# Tuning a minibinder against a bacterial methionine synthase

The target is 5-methyltetrahydrofolate--homocysteine methyltransferase from Eubacteriales, an enzyme better known as methionine synthase. The sequence here may be just one domain of it.

Target sequence: MEKEHIELKFIDKSETIRYMGYKDSIPDVAMTKIILEQEENVLKNIKPDYTYKVFDIEEDDGKIHLKGTNVYLQGESIKEHLKYCNKAVIMCATLSDKLDKLLRQAEVSNMLNALIIDALANAAIEQVCDKAEDIILKNFKDYKSTWRFGVGYGDFPLSQQGEILNILNAGKLIGVCMNESFILTPRKSVTCVIGLSDMDKDISTKKTCKNCQFLGRCKYREKNEVCYGE

Starting minibinder, 84 residues: FEDILDKLMGMSDDELEDFFSKLAGDSEKLKELGEEIIQIIKIIKVFMNNGDSGDNPKYSRRYRRLIERVIRKFILMLSALANQ

Modelled complex:
Amino acid sequence: MEKEHIELKFIDKSETIRYMGYKDSIPDVAMTKIILEQEENVLKNIKPDYTYKVFDIEEDDGKIHLKGTNVYLQGESIKEHLKYCNKAVIMCATLSDKLDKLLRQAEVSNMLNALIIDALANAAIEQVCDKAEDIILKNFKDYKSTWRFGVGYGDFPLSQQGEILNILNAGKLIGVCMNESFILTPRKSVTCVIGLSDMDKDISTKKTCKNCQFLGRCKYREKNEVCYGE
Amino acid sequence: FEDILDKLMGMSDDELEDFFSKLAGDSEKLKELGEEIIQIIKIIKVFMNNGDSGDNPKYSRRYRRLIERVIRKFILMLSALANQ
């Protein structure tokens, strides 16, 4: 089963306000009311879907080969991420295209609402990916898994986005395509790699600045920022 | 624009509400834009008062661009109403 629908009943408020820039503070009553109103708008305008495939993997000439395909994942960061992994989950998830219209309308009518909707959508797509990962991993109980490594993260080339969408048939199954600038459409869509290992070895199970392959060189840590795509 | 923002950032919540209420008069659109500006200023003040946000230039730039655009819309609409 390659396409699945996910239903969200709520969007994580802690993550939403974090995407708005709040750290230790919380929104006041008036802002909280606005956030709740826009959460309802977002939930009405998303159709969360995902698709995935699982591949056996091997290292071949410094790249990670997805066995049974002509796809070779490039970059030292993804190679290190998948160290001691013998399988990889390739996944694409989206909130679908209806939300893009809501965002465009808000950008014209109320720019603060557009910022809030964008923050809600960022929290929502992460929730969708978390739920999708949990569903997928139920079939791999004897395996450890890595954190979700995004296409374009580190030196994993964003130019491979087309190959990833193609092996997933993501355009047909869940409507996710790539434009000429390698940007996914719909706007709130993600592609990622999860490593699986049945070995008794440590793997990259949790993304922190401590296990980040950019530790000591990270421009986001230097600026006291979190590491987001884009 | 920085002079306008500095003046607004120096106002209390009550001063902001009074200032935009007087400028908006009976215009519902100006009232809506004024409330949007006030809410953005309150967010920026929370980030400045919380030391955690003081060194986060990404969010500072994002909200500065946002409020600049809304203030420009307010000024343009105010000018349009003055010409009626």
């Amino acid at each position: 089963m390659e396409k699945e629908h996910i239903e969200l009943k709520f969007i994580d408020k802690s993550e939403t306000i974090r995407y708005m820039g709040y750290k230790d503070s919380i929104p006041d009553v008036a802002m909280t009311k606005i956030i709740l109103e826009q959460e309802e708008n977002v939930l009405k305008n998303i159709k969360p879907d995902y698709t995935y495939k699982v591949f056996d993997i091997e290292e071949d000439d410094g790249k990670i080969h997805l066995k049974g395909t002509n796809v070779y994942l490039q970059g030292e960061s993804i190679k290190e991420h998948l160290k001691y992994c013998n399988k990889a989950v390739i996944m694409c998830a989206t909130l679908s295209d209806k939300l893009d219209k809501l965002l465009r309308q808000a950008e014209v009518s109320n720019m603060l609402n557009a910022l809030i909707i964008d923050a809600l959508a960022n929290a929502a797509i992460e929730q969708v990916c978390d739920k999708a990962e949990d569903i997928i991993l139920k079939n791999f109980k004897d395996y450890k898994s890595t954190w979700r490594f995004g296409v374009g993260y580190g030196d994993f080339p964003l130019s491979q986005q087309g190959e990833i969408l193609n092996i997933l048939n993501a355009g047909k199954l869940i409507g996710v395509c790539m434009n000429e600038s390698f940007i996914l459409t719909p706007r709130k869509s993600v592609t990622c790699v999860i490593g699986l290992s049945d070995m008794d070895k440590d793997i990259s199970t949790k993304k922190t600045c401590k296990n980040c392959q950019f530790l000591g060189r990270c421009k986001y840590r230097e600026k006291n920022e979190v590491c987001y795509g884009e | 624009f920085e002079d306008i923002l500095d003046k607004l950032m120096g106002m209390s919540d009550d001063e902001l509400e009074d200032f935009f209420s007087k400028l908006a008069g009976d215009s519902e659109k100006l009232k809506e834009l004024g409330e949007e500006i006030i809410q953005i200023i309150k967010i920026i003040k929370v980030f400045m008062n919380n030391g955690d946000s003081g060194d986060n230039p990404k969010y500072s730039r994002r909200y500065r661009r946002l409020i600049e655009r809304v203030i420009r819309k307010f000024i343009l609409m105010l000018s349009a109403l003055a010409n009626q």

The site has two main parts. One is a helical patch presenting the target's Met111, Leu112 and Leu115, with Asn110 just before it. The other runs from Tyr19 and Met20 through a loop containing Gly21, Tyr22 and Lys23, then on to Asp28, Met31 and Ile34. The binder meets both with helices 3 and 4 and the loop between them.

All structures here are computed, and every effect on binding is judged from how the predicted interface scores, with nothing measured. Each mutant is made from, and compared with, the best design so far, which I call the baseline.

## Helices 3 and 4 across the site

I40M+K42R+P57F+Y63F comes out far behind the starting design in the prediction. In the baseline, the binder's Ile40 rests on the target's Leu112, while its Tyr63 lies against Met20 and Leu115 and hydrogen-bonds to the Met20 backbone. Lys42 and Pro57 contribute little contact. Phenylalanine keeps tyrosine's ring but lacks the hydroxyl, so losing that bond is one plausible cause. The mutant cannot be placed reliably on the target, so there are no new contacts to check.

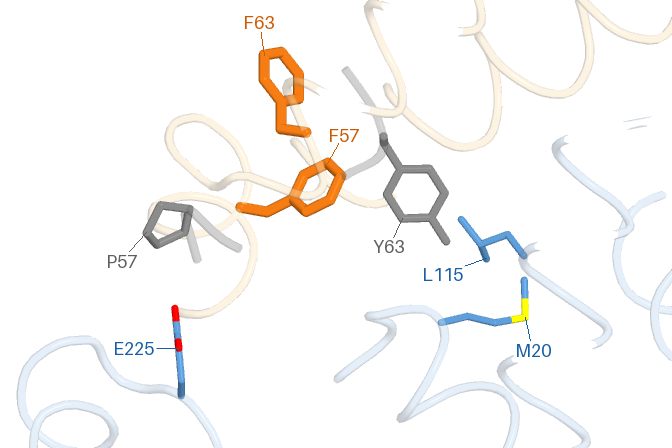
Y63F and P57F with the target's Met20, Leu115 and Glu225, showing old side chains in gray, new ones in orange and target residues in blue. The close-ups each come from a single predicted structure, whose polar contacts are dashed; the text follows the consensus of the predictions, so the two can differ.

E36N+F47Y+R62I+L66K is also a much poorer predicted binder, with no dependable placement. The binder's Glu36 hydrogen-bonds to the backbone of the target's Met111 and Leu112, and the shorter asparagine may not reach. L66K puts a charge where leucine meets those same two hydrophobic residues. The other edits alter the binder's contacts with the target's Gly21 and Tyr22 (from Phe47) and Leu115 (from Arg62), so the blame cannot be divided.

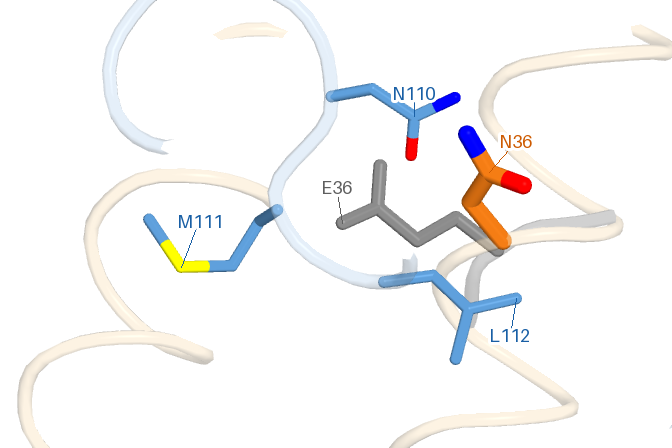
E36N beside the target's Asn110, Met111 and Leu112.

With E36K+D52Q, predicted affinity falls sharply and the binding mode becomes uncertain. The binder's Asp52 sits against the target's Lys23 but also near Asp24, so neutralizing it could cut either way. Position 36 is the likelier culprit: glutamate can accept hydrogen bonds from backbone NH groups, whereas lysine's side chain can only donate.

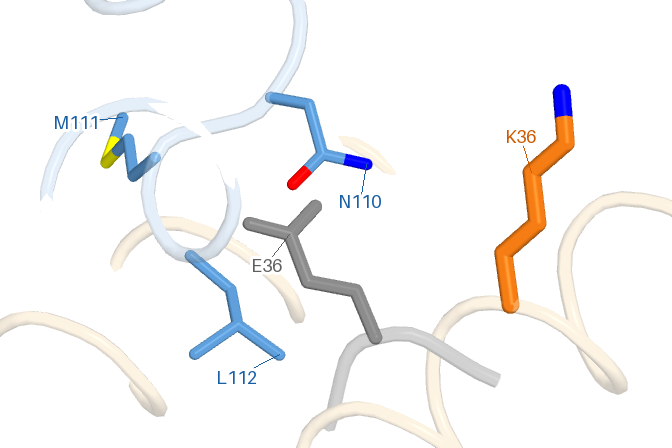
E36K with the target's Asn110, Met111 and Leu112.

E36V+Q39R+I43T+R69K scores far below the baseline and finds no convincing position on the target. Valine cannot make the side-chain hydrogen bonds of the binder's Glu36, and threonine offers the target's Met31 less hydrophobic surface than Ile43 does. Either could matter, as could replacing Gln39, which touches the target's Ile34, or Arg69, which touches Met111.

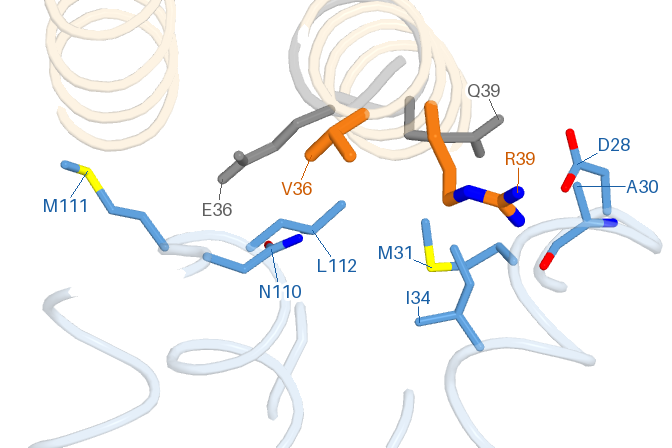
Q39R and E36V with target residues including Asp28, Met31, Ile34 and Asn110 to Leu112.

Q39R+I40L+Y59H+V70I is predicted to weaken binding greatly, again leaving the complex ill-defined. The binder's Ile40 and Val70 meet the target's Leu112 and Met111, and its Tyr59 meets Gly21. The two aliphatic swaps look mild, but a change in branching or bulk can disturb a close fit. Q39R adds a charge as well, and the old contacts do not single out a cause.

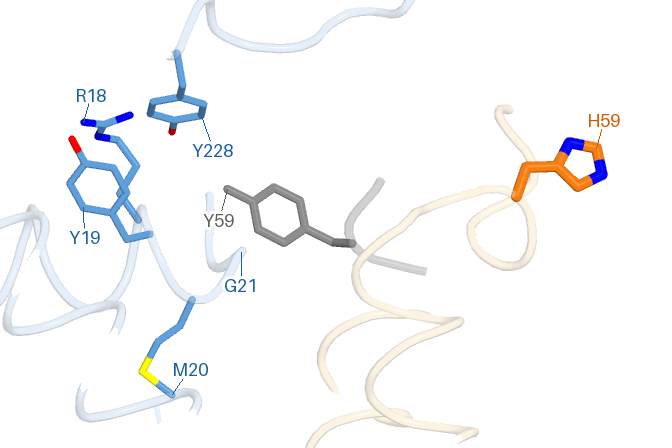
Y59H near the target's Arg18, Tyr19, Met20 and Gly21.

K29N+D52Y+R69I+V70L lands well behind too, without a trustworthy model of the complex. The binder's Lys29 has no consistent partner, but Arg69 and Val70 both touch the target's Met111, so that contact is reshaped from two positions at once. D52Y also replaces a negative charge beside the target's Lys23 with a bulky ring. Making these positions more hydrophobic is not enough in this combination.

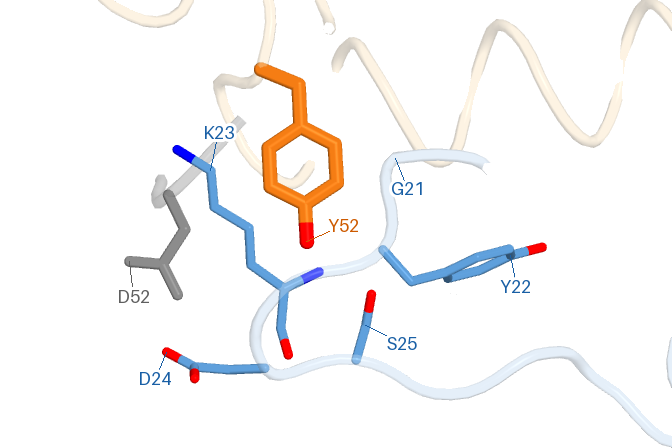
D52Y beside the target's loop from Gly21 to Ser25.

## Helix 3 and the target's Gly21 loop

E36Q+I43L+V46L+N50Q comes out ahead in the prediction. The binder's Gln36 retains the contact with the target's Asn110 and the hydrogen bond to the Met111 backbone, though it lets go of Leu112, as does Leu66. The binder's Glu32 gains a hydrogen bond to Asn110.

Most of the gains lie along the target's loop. The binder's Leu43 reaches Tyr22 as well as Met31, and Leu46 settles against Tyr22 and Ser25, which valine only grazes. Gln50, a methylene longer than asparagine, hydrogen-bonds to Ser25 and the backbone of Gly21 and Lys23. Better reach toward this loop is a reasonable explanation, though no edit is tested alone. All four enter the baseline.

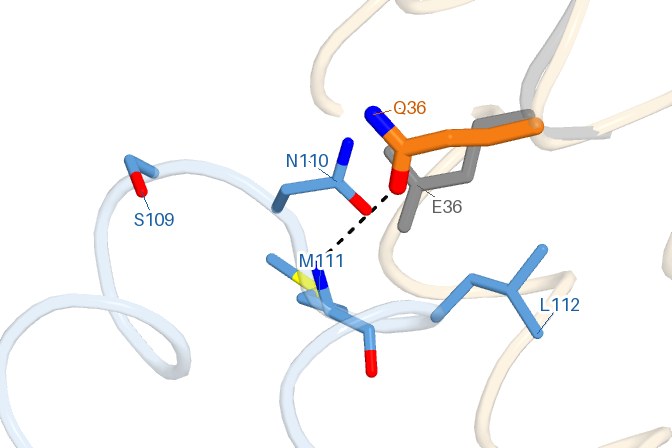
E36Q with the target's Ser109, Asn110, Met111 and Leu112.

For Q36W+Q50E, predicted affinity drops steeply and the binder's placement is unresolved. Both edits remove a hydrogen-bonding amide. Tryptophan is probably too bulky to copy the binder's Gln36 at the target's Met111 backbone. Glutamate at 50 keeps glutamine's shape but cannot donate to backbone carbonyls, and it brings a negative charge toward a loop that contains the target's Asp24.

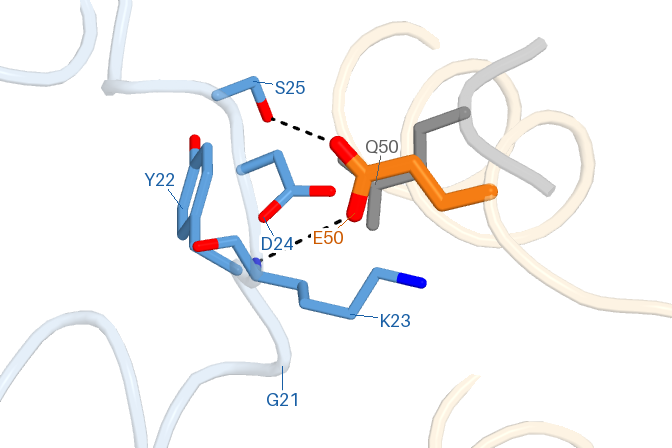
Q50E with the target's Gly21, Tyr22, Lys23, Asp24 and Ser25.

Q39E+P57L is a poorer predicted binder, by a more moderate margin. The binder's Glu39 touches the target's Leu112 just as Gln39 does, but places its negative charge near Asp28. The binder's Leu46 loses the target's Ser25 and its Phe47 loses Tyr22, although Tyr59 gains a hydrogen bond to the Tyr19 backbone. Position 57 makes no lasting contact with either side chain, so repulsion is the natural inference, but an indirect effect of replacing proline remains possible.

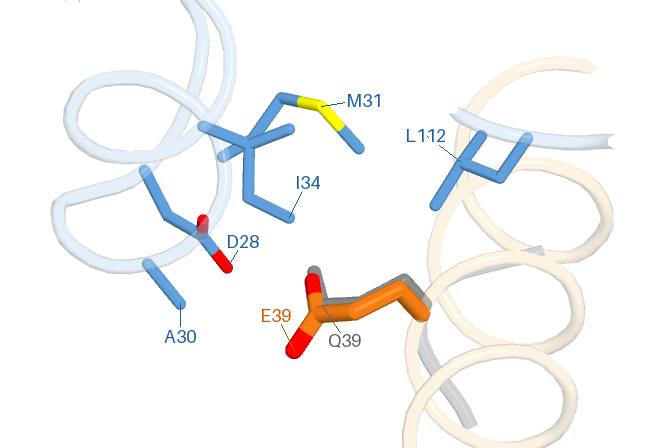
Q39E among the target's Asp28, Ala30, Met31, Ile34 and Leu112.

F47L+N56Y+Y63W+K73L ranks far below the baseline, and no reliable complex emerges. The binder's Phe47 covers the target's Met20, Gly21 and Tyr22, which a smaller leucine may do less well. Tryptophan lacks the hydroxyl of the binder's Tyr63, and leucine cannot replace the hydrogen bond from Lys73 to the target's Val108 backbone. N56Y meanwhile adds bulk where asparagine only brushes the target's Lys23. Several of these could contribute.

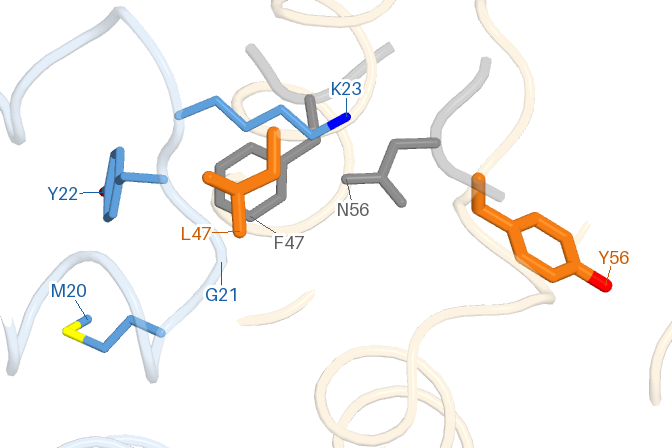
F47L and N56Y with the target's Met20, Gly21, Tyr22 and Lys23.

## The Met111 to Leu115 patch and its surroundings

D3E+L66A is predicted to strengthen binding. The binder's residue 3 stays away from the interface, which points toward position 66 without isolating it. Leucine there touches only the target's Met111, whereas the smaller alanine touches Met111 and Leu115 as the binder shifts. The binder's Gln36 regains the target's Leu112, Ile40 reaches Leu115, and Arg62 meets Asp118.

There is a cost along the target's loop, where Ser25, Tyr22 and Gly21 lose contact with the binder's Leu46, Phe47 and Tyr59, respectively. My reading is that trimming the side chain lets the binder seat better on the helical patch. Both edits carry forward.

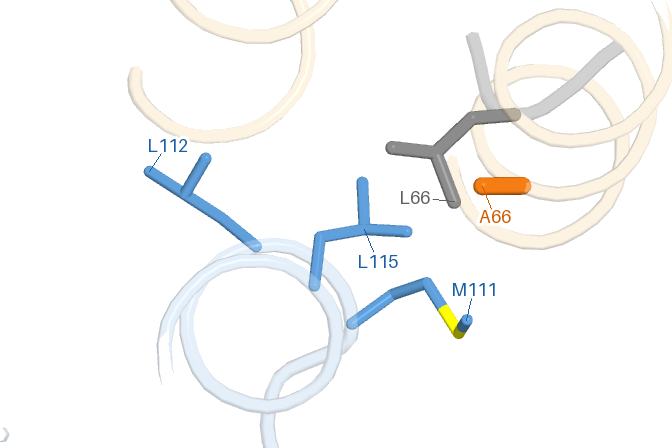
L66A facing the target's Met111, Leu112 and Leu115.

E32K+Q36R+K42R+V70L falls far behind in the prediction, with no clear binding mode. Arginine at 36 cannot accept a backbone hydrogen bond as glutamine can, and E32K adds more positive charge near the target's Asn110. The binder's Lys42 now forms a salt bridge with the target's Asp28, which arginine could in principle keep. V70L enlarges a residue already touching the target's Met111. Every mutant so far that enlarges Val70 fares badly, though always alongside other edits.

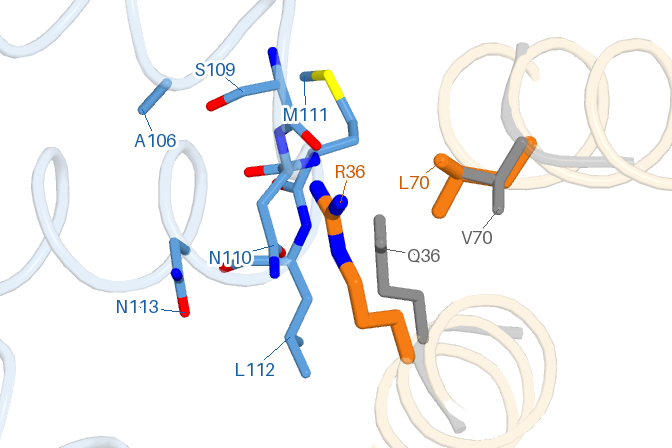
Q36R and V70L with target residues including Ala106 and Ser109 to Asn113.

## Helix 4 and its neighbors on helix 3

Predicted affinity rises with E17V+Y59I. The binder's residue 17 has no regular target contact before or after. Its Tyr59 rests on the target's Tyr19, while Ile59 only skims Tyr19 and Met20, and Arg62 loses its close packing with the target's Asp118. These contacts do not explain the gain, which could come from either edit. Both join the baseline.

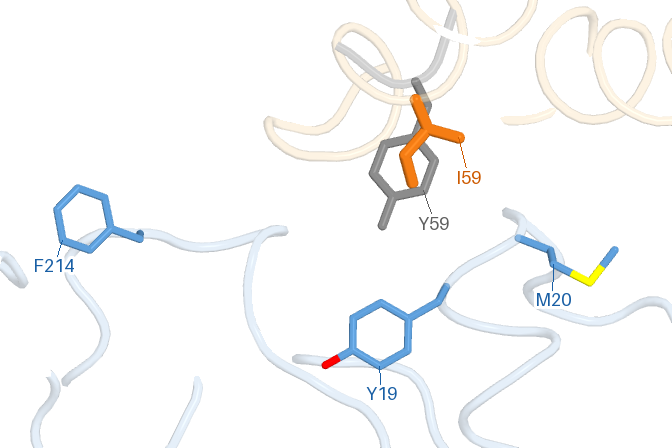
Y59I near the target's Tyr19, Met20 and Phe214.

I40R+I59K scores far below this baseline and cannot be positioned with confidence. The binder's Ile40 sits against the target's Leu112 and Leu115, a hydrophobic setting that offers little to a charged guanidinium group. Since Ile59 makes only glancing contact, I suspect I40R more, although the lysine is not cleared.

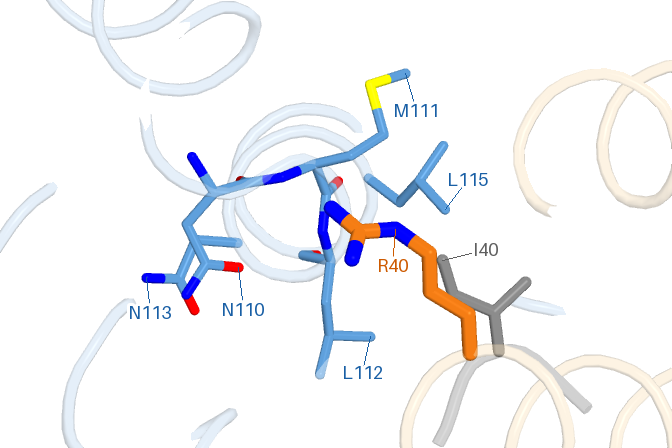
I40R with the target's Asn110 to Asn113 and Leu115.

S60I+R69K leaves predicted affinity about level. The binder's residue 60 remains out of contact, and Lys69 lies against the target's Met111, where arginine only brushes Met111 and Glu107. As the binder shifts, its Phe47 picks up the target's Met20 and Tyr22 and its Gln50 hydrogen-bonds to the Lys23 backbone, but Gln36 loses Leu112 and Leu46 loses Gly21. The gains and losses seem to cancel, and neither edit is kept. This also suggests that R69K was not the main problem in E36V+Q39R+I43T+R69K.

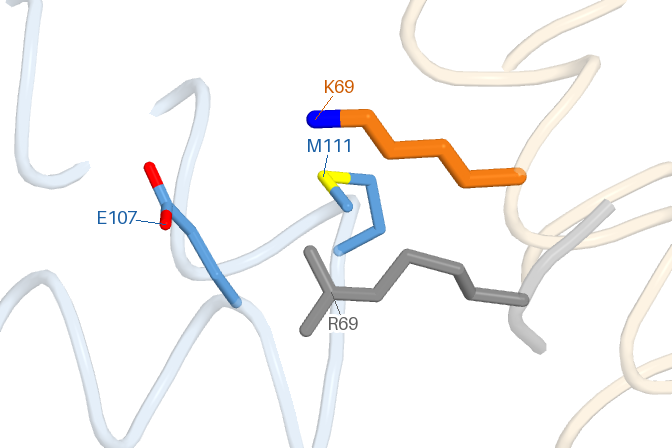
R69K beside the target's Glu107 and Met111.

Q36E+L46E+D55L+Y63R is a far poorer predicted binder, with no settled placement. Glutamate at 36 makes backbone hydrogen bonds in the starting design, so it is the less obvious suspect. L46E puts a charge where leucine covers the target's Gly21 and Tyr22, and Y63R removes the ring and hydroxyl that engage Met20 and Leu115. D55L also changes a contact with the target's Gly216.

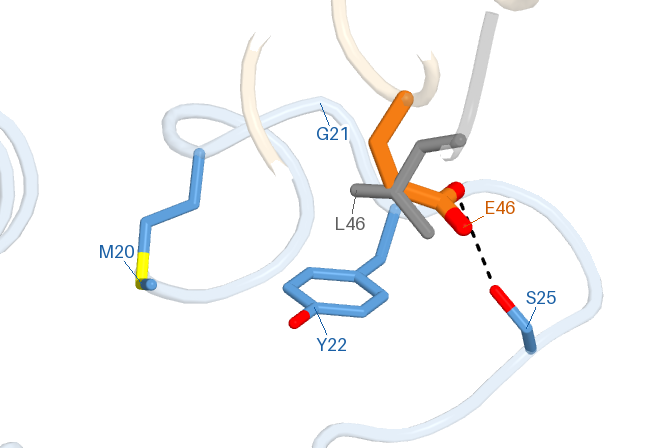
L46E with the target's Met20, Gly21, Tyr22 and Ser25.

## What this target wants from a binder

The best design is the start plus D3E+E17V+E36Q+I43L+V46L+N50Q+Y59I+L66A. It scores far above the starting design, and its interface is predicted with confidence.

Final sequence: FEEILDKLMGMSDDELVDFFSKLAGDSEKLKELGEQIIQIIKLIKLFMNQGDSGDNPKISRRYRRAIERVIRKFILMLSALANQ

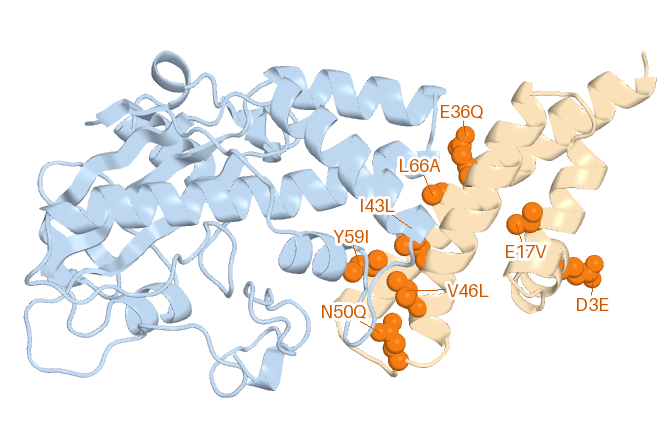
The whole final complex, with the target in pale blue, the binder in pale orange and side chains that differ from the start as orange spheres.

Against the target's Met111, Leu112 and Leu115, the predictions favor compact hydrophobic side chains: the binder's Ile40, Ala66 and Val70. Along the target's Gly21, Tyr22 and Met31, they favor larger ones, Leu43, Leu46 and Phe47, with the binder's Gln50 reaching Lys23.

Polar groups in the binder fit where they have a specific partner. Gln36, Tyr63 and Lys73 hydrogen-bond to the target's backbone at Met111, Met20 and Val108, respectively. The binder's Lys42 and Arg62 form salt bridges with the target's Asp28 and Asp118, while a neutral Gln39 rests on Met31 and Leu112. Binder position 69 appears to accept either arginine or lysine.

The predictions argue against charges at binder positions 40, 46 and 66, an acid at 39 or 50, extra bulk at 70, replacing Tyr63, and anything tried at 36 other than glutamine or glutamate. Since every mutant combines edits, these are patterns across mutants, and each would need a single-edit test to establish its own effect.